Editing a minibinder against a bacterial HEPN domain

The binder covered a mostly helical face of a bacterial HEPN domain-containing protein, where hydrophobic patches lie among charged side chains and loops line the edges. The binder itself had 66 residues, in two helices joined by a loop. All structures and effects on binding were computed with a model, not measured.

Target sequence: MVDNKFTEQYLIFIVKAKQDLVLVREVLGSNTIAPEILLFHLQQAVEKLIKSLLTYNQVKFPKTHDLDDLVELAEENNIELPPLIERLTELTPYAVETRYAILHDELHDITEMLSETESFLMFVEDRVKMQLNV

Starting binder: GMTREELIAGIAMQEREVRWEKLQRDMFAKKAKNDPDYQFTFEFAEGEYDDAVSRLEMLKEMLANV

Here is the predicted structure of the unmutated complex.
């Protein structure tokens, strides 16, 4: 019997990532919410999904918003990540450079990034749900 | 650049995020009080709360300068 405390920790990160995605989906196309804020929430969702996999695998991680650092940590610990993760790490500036993200000349496509983040959510859920079903 | 209206809307969203992060921090603090296996996650939840507060204060500063 595996101690279920780690199960609660990784599930909390998934719940929070889903809430970020719901927020983005609900305000998509808003005339008053800046696209940079939506992209920030997509970055937050991806960050939490990676942290969910790290927690599920009992890997400690530092406080960081740098998605490349988290991906590297996951790879160093033999945690499988889908190829689309390379595209998702491009979201890092929206959380690290919030003040300077306002100055970006070209923003990522929110609909594309949302679709790719939703795919990553499905990947993470399948990974952990297979363990819960055993 | 963000307009005044975008900043006001962004602040409202960020205030909700701060409230949510506070609830998460408080929940993990309670769990970690009785179980050290939650200490690592509590420390990160605390950092996430602090970051959310800092982002709110930055947005408010930006609005004051618009």
């Amino acid at each position: 019997m595996v101690d279920n405390k780690f199960t609660e920790q990784y599930l909390i990160f998934i719940v929070k990532a889903k809430q970020d995605l719901v927020l983005v989906r609900e305000v998509l196309g808003s005339n008053t919410i800046a696209p940079e804020i939506l992209l920030f929430h997509l970055q937050q969702a991806v960050e939490k999904l990676i942290k969910s996999l790290l927690t599920y695998n009992q890997v400690k991680f530092p406080k960081t918003h740098d998605l490349d650092d988290l991906v590297e940590l996951a790879e160093e610990n033999n945690i499988e990540l889908p190829p689309l993760i390379e595209r998702l790490t491009e979201l890092t500036p929206y959380a690290v450079e919030t003040r300077y993200a306002i100055l970006h000349d070209e923003l990522h496509d929110i609909t594309e990034m949302l679709s790719e983040t939703e795919s990553f959510l499905m990947f993470v859920e399948d990974r952990v749900k297979m363990q819960l079903n055993v | 650049g963000m307009t005044r209206e975008e900043l006001i809307a962004g602040i409202a969203m960020q205030e909700r995020e701060v409230r949510w992060e506070k609830l998460q921090r408080d929940m993990f603090a309670k769990k970690a009080k009785n179980d050290p296996d939650y200490q690592f996650t509590f420390e990160f939840a605390e950092g996430e709360y602090d970051d959310a507060v800092s982002r709110l204060e930055m947005l408010k500063e930006m609005l004051a300068n618009v």

Each round edited the best design so far, the baseline, and was compared with it. Edits always name binder residues, and target residues are marked as such.

Round 1 combined E21I and E48K. E21 had formed a salt bridge with target K16, while E48 paired with target K51 but lay near the like charge of target E47. The variant ranked worse. The model could not place it reliably, though removing two salt-bridging acids may have contributed.

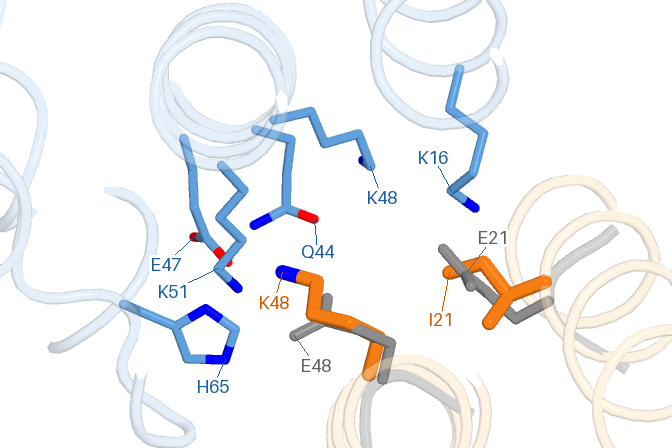
E21I and E48K laid onto the earlier pose near target K16, E47 and K51, with old side chains gray, new ones orange and target residues blue. Throughout, dashed lines are the polar contacts of just the one model drawn; the description keeps to bonds found in a majority of the models.

Round 2 made E21F and K31I, replacing the partners of target K16 and E8. The pair was predicted to be harmful. No dependable pose emerged, and neither hydrophobic replacement could have kept its salt bridge.

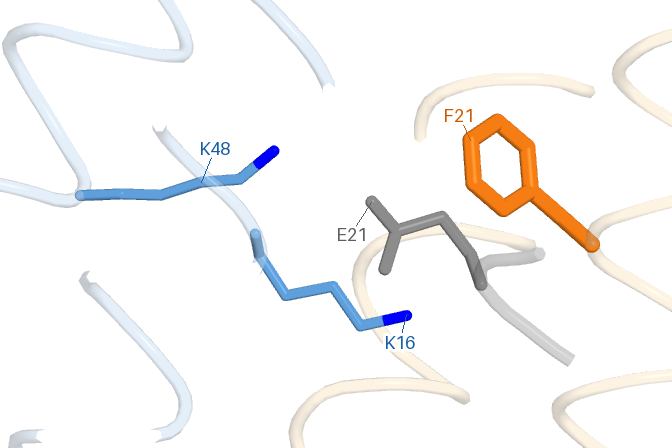
E21F with target K16 and K48.

Round 3 introduced R16F, M27W and F28W. R16 had grazed target L23, and the other two had rested on target I12. Binding became less likely, by the model. The pose was uncertain, so crowding by two tryptophans is only a guess.

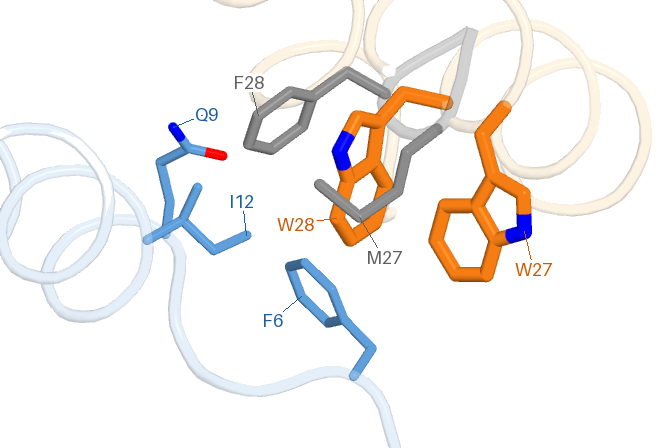
M27W and F28W with target F6, Q9 and I12.

Round 4 tried R16M, Q24L and E48K, at residues that had contacted target L23, K16 and K51, respectively. The set was computed to be unfavorable. With no trustworthy placement, the contacts offered no explanation.

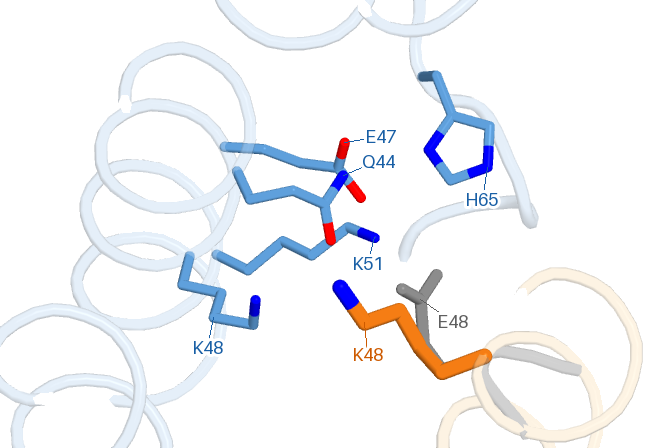
E48K laid onto the earlier pose near target E47, K48 and K51.

In round 5, M13N replaced a methionine nestled against target L23, I33 and I37, and E21Q neutralized the partner of target K16. This ranked worse, again without a convincing pose. Asparagine would suit that hydrophobic patch poorly, but either edit could have been responsible.

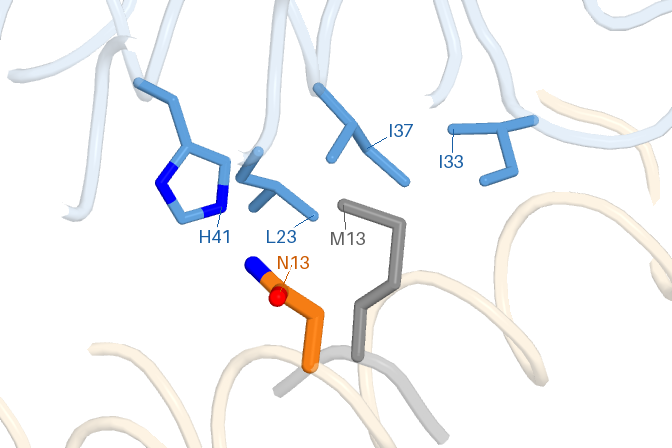
M13N with target L23, I33, I37 and H41.

Round 6 paired R16I with W20L, where R16 had brushed target L23 and W20 had lain against target K16. The edits were predicted to be harmless but no real help, so the starting design remained the baseline. Neither new residue held a steady contact, while binder Q24 gained a hydrogen bond to target K16. The tryptophan seemed dispensable.

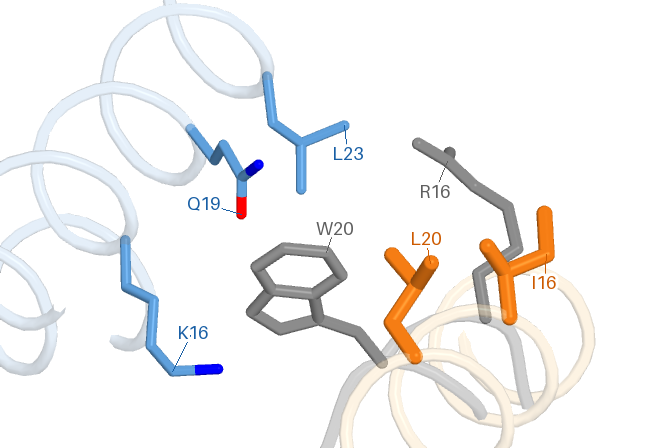
R16I and W20L with target K16, Q19 and L23.

Round 7 brought W20K, R55Y and L59F. W20 had leaned on target K16 and R55 on target F40, while L59 had no steady partner. The variant ranked better and became the baseline. In a shifted pose, both new rings met target F40, Y55 also hydrogen-bonded to target H65, and K20 only skimmed target Q19. Binder Q24 and E48 now engaged target K16, although the binder's loop loosened from target K5. Aromatic packing plausibly helped, but the edits were not separated.

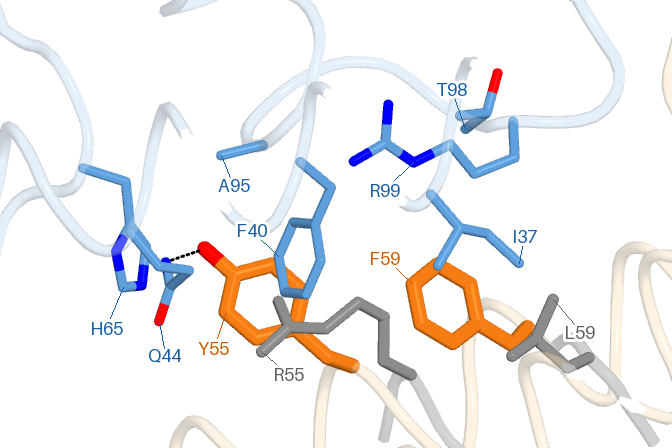
R55Y and L59F with target I37, F40, H65 and R99.

Round 8 made E17S and E48Y. In the new baseline, E17 lay against target H41 and E48 formed a salt bridge with target K16. The edits were expected to reduce affinity. S17 had no steady contact and Y48 merely grazed target F13 and K16, probably a poor exchange for a charge pair.

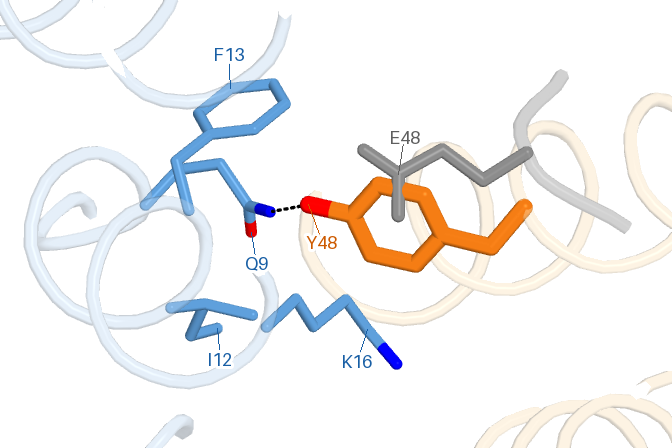
E48Y with target F13 and K16.

Round 9 combined Q24L, D50E and D51E. Q24 and D51 had hydrogen-bonded to target K16 and H65, and D50 had no regular partner. The result was computed to be unfavorable. The pose moved and both hydrogen bonds vanished, while E50 just reached target K63. The longer E51 paired with target K51 but also approached target E47, which may have offset that gain.

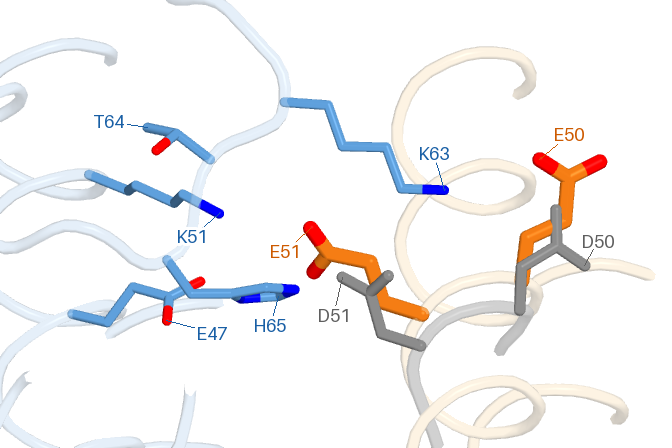
D50E and D51E with target E47, K51, K63 and H65.

Round 10 tested E6Q and D37E, where E6 had touched target A34 and D37 had brushed target K5. The pair was predicted to be helpful and was carried forward. Q6 added target T32 to its contacts, and binder Q14 gained a hydrogen bond to target H41. A neutral amide may suit that uncharged target loop. E37 settled against the like-charged target D3, which does not explain a gain.

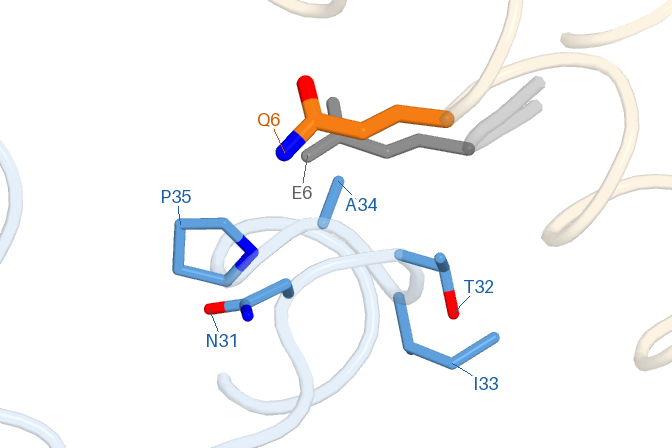
E6Q with target T32, I33 and A34.

Round 11 made E17L and E37I, at acids resting on target L23 and D3, respectively. By the model, this variant was less likely to bind. L17 only skimmed target D20 and H41, and I37 met target K5. Binder Q6 gained hydrogen bonds to the target backbone, but those from binder Q24 and D51 disappeared, as did binder M13's contact with target I37. These losses may have outweighed the gains.

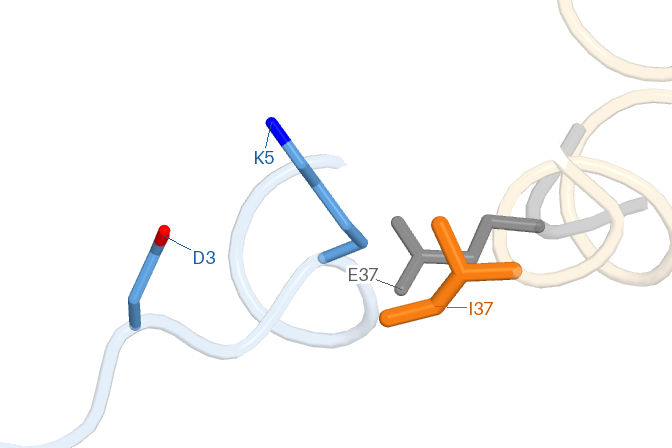
E37I with target D3 and K5.

Round 12 made a single edit, F44I, at a ring lying against target Q9, F13 and F61. It was expected to enhance affinity and joined the baseline. Isoleucine kept all three partners, while contacts elsewhere came and went. The smaller hydrophobic side chain may have fitted more comfortably, though the contacts alone did not show why.

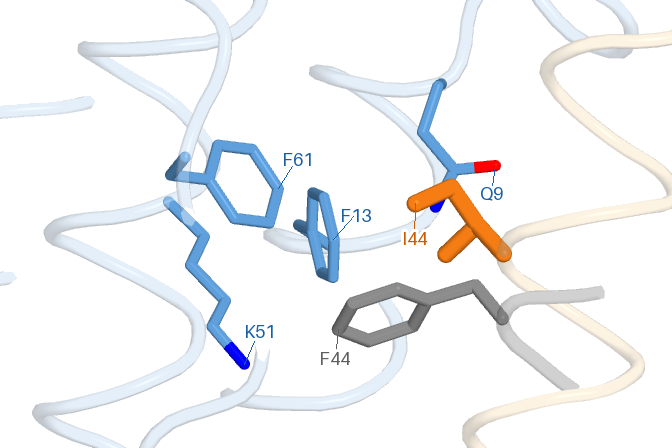
F44I with target Q9, F13 and F61.

Round 13 shortened two acids with E17D and E61D. E17 had been brushing target L23, and E61 had formed a salt bridge with target R99. The variant ranked far worse. D61 kept the bridge, but D17 had no steady contact, and a shift in pose brought binder D51 near target E47. That repulsion may account for part of the drop.

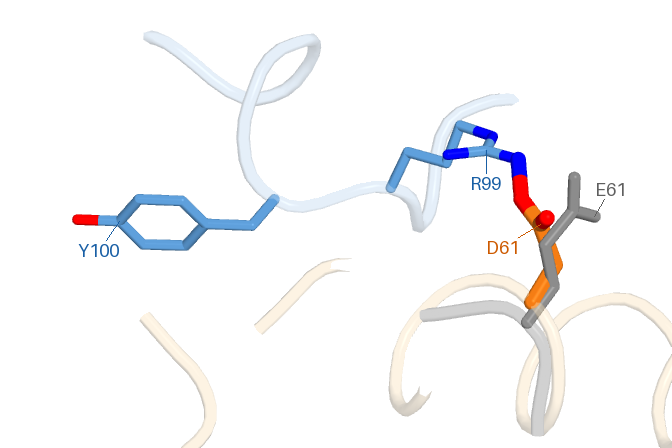
E61D with target R99 and Y100.

Round 14 paired I44K with D51S. I44 had sat against target Q9, F13 and F61, while D51 by then only grazed target H65. The edits were predicted to be very harmful. S51 hydrogen-bonded to target H65, but K44 lost target F13, and binder E48 lost its bridge to target K16. A charge between aromatic rings was a plausible cost, though not one tested alone.

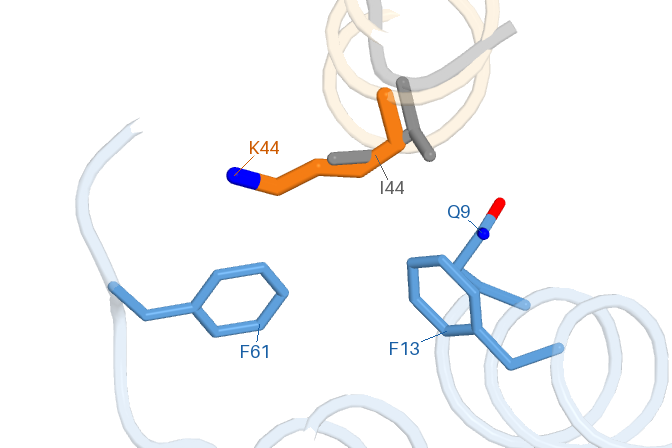
I44K with target Q9, F13 and F61.

Round 15 tried E17K with E61D, again changing the residues beside target L23 and R99. Binding was much less likely, by the model. D61 kept its bridge, and K17 paired with target D20 but lay near the positive target K48. Binder E48 switched its salt bridge from target K16 to K48, and binder I44 left target F61. That rearrangement may have hurt, although E61D, shared with round 13, could also have been the cause.

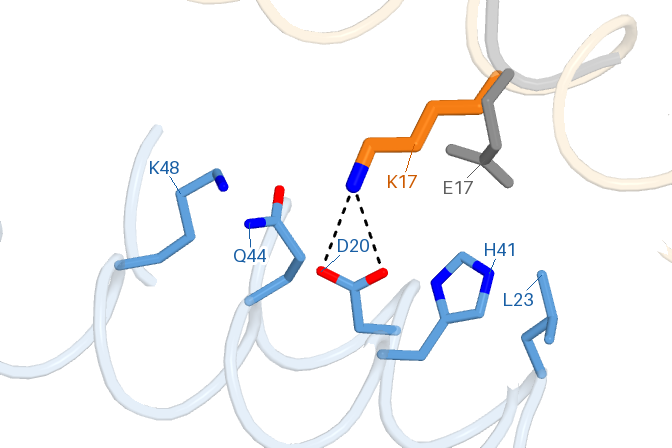
E17K with target D20, L23 and K48.

Round 16 introduced Q14A and G47D. Q14 had only glanced off target F40, and G47 had no steady contact. The pair was computed to be favorable and became the baseline. A14 made no regular contact, while D47 lay against target K63. An acid beside that lysine may have helped, as may replacing glycine within a helix.

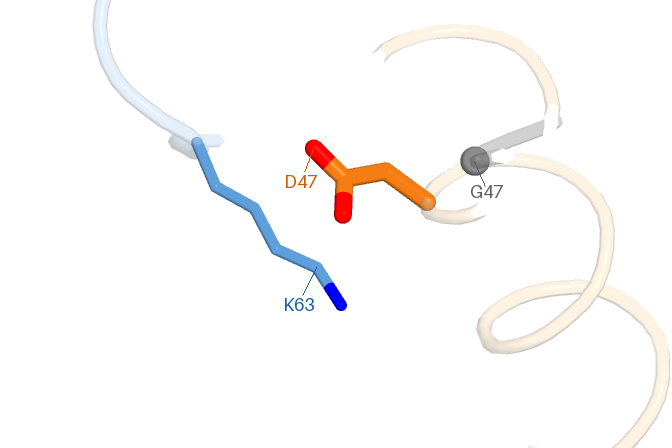
G47D with target K63.

Round 17 made Y55S alone, removing a ring that covered target F40 and V96. It was expected to reduce affinity sharply. Serine hydrogen-bonded to target R99 but lost both packing partners, suggesting that hydrophobic coverage mattered more here than a new polar contact.

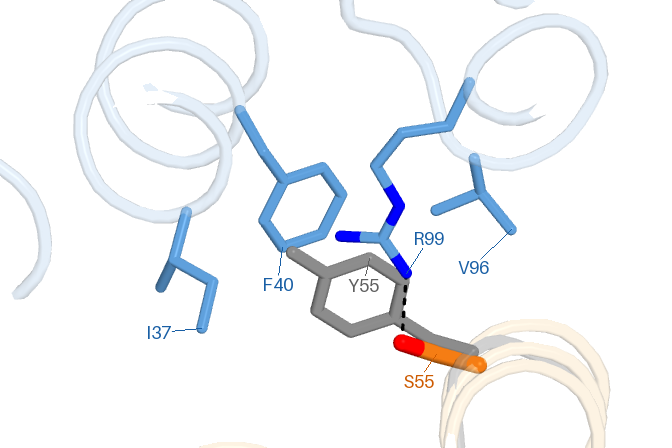
Y55S with target F40, V96 and R99.

Round 18 combined Q24K, Y38L and F59Y. Q24 had hydrogen-bonded to target K16, Y38 had skimmed target N4, K5 and E8, and F59 had rested on target I37. The variant ranked far worse. K24 hardly met target K16, L38 only brushed target K5, and Y59 kept target I37 while adding target R99. Trading a hydrogen bond for a like charge was one likely cost.

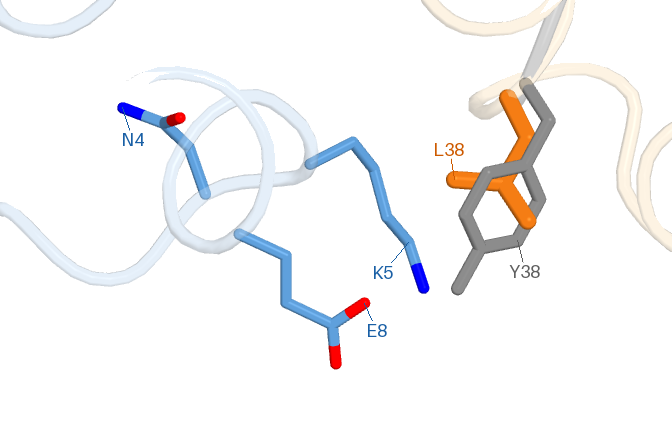
Y38L with target N4, K5 and E8.

The best design was the baseline from round 16, carrying E6Q, Q14A, W20K, D37E, F44I, G47D, R55Y and L59F. It ranked far better than the start, and its interface was predicted with confidence.

Final binder: GMTREQLIAGIAMAEREVRKEKLQRDMFAKKAKNDPEYQFTFEIAEDEYDDAVSYLEMFKEMLANV

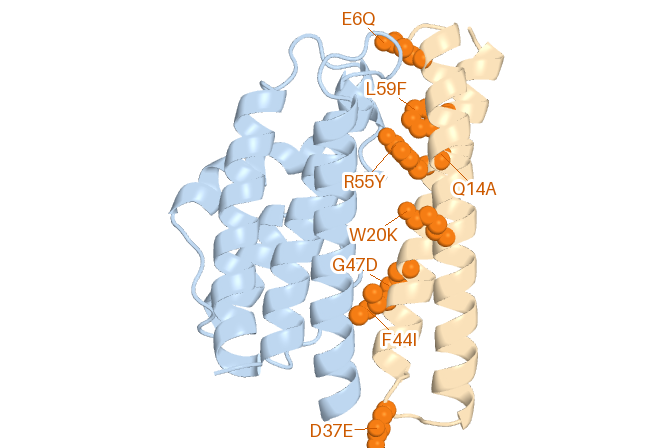
The final complex, with the target pale blue, the binder pale orange and side chains that differ from the start as orange spheres.

For this target, the predictions favored hydrophobic anchors interspersed with polar partners. The clearest evidence came from single edits: binder position 55 preferred tyrosine to serine over target F40 and V96, and position 44 preferred isoleucine to phenylalanine against target F13 and F61. Binder M13 and F59 covered target I37, and binder F28 and F40 lay on target I12 and F61, respectively. On evidence from combined edits only, the predictions also favored acids at binder 21 and 48 and glutamine at 24 around target K16, aspartates at 47 and 51 beside target K63 and H65, and glutamine at 6 by target A34. They argued against making the anchors polar, removing the partners of target K16 or setting a lysine next to it at position 24, and, more tentatively, replacing binder E17 or shortening binder E61.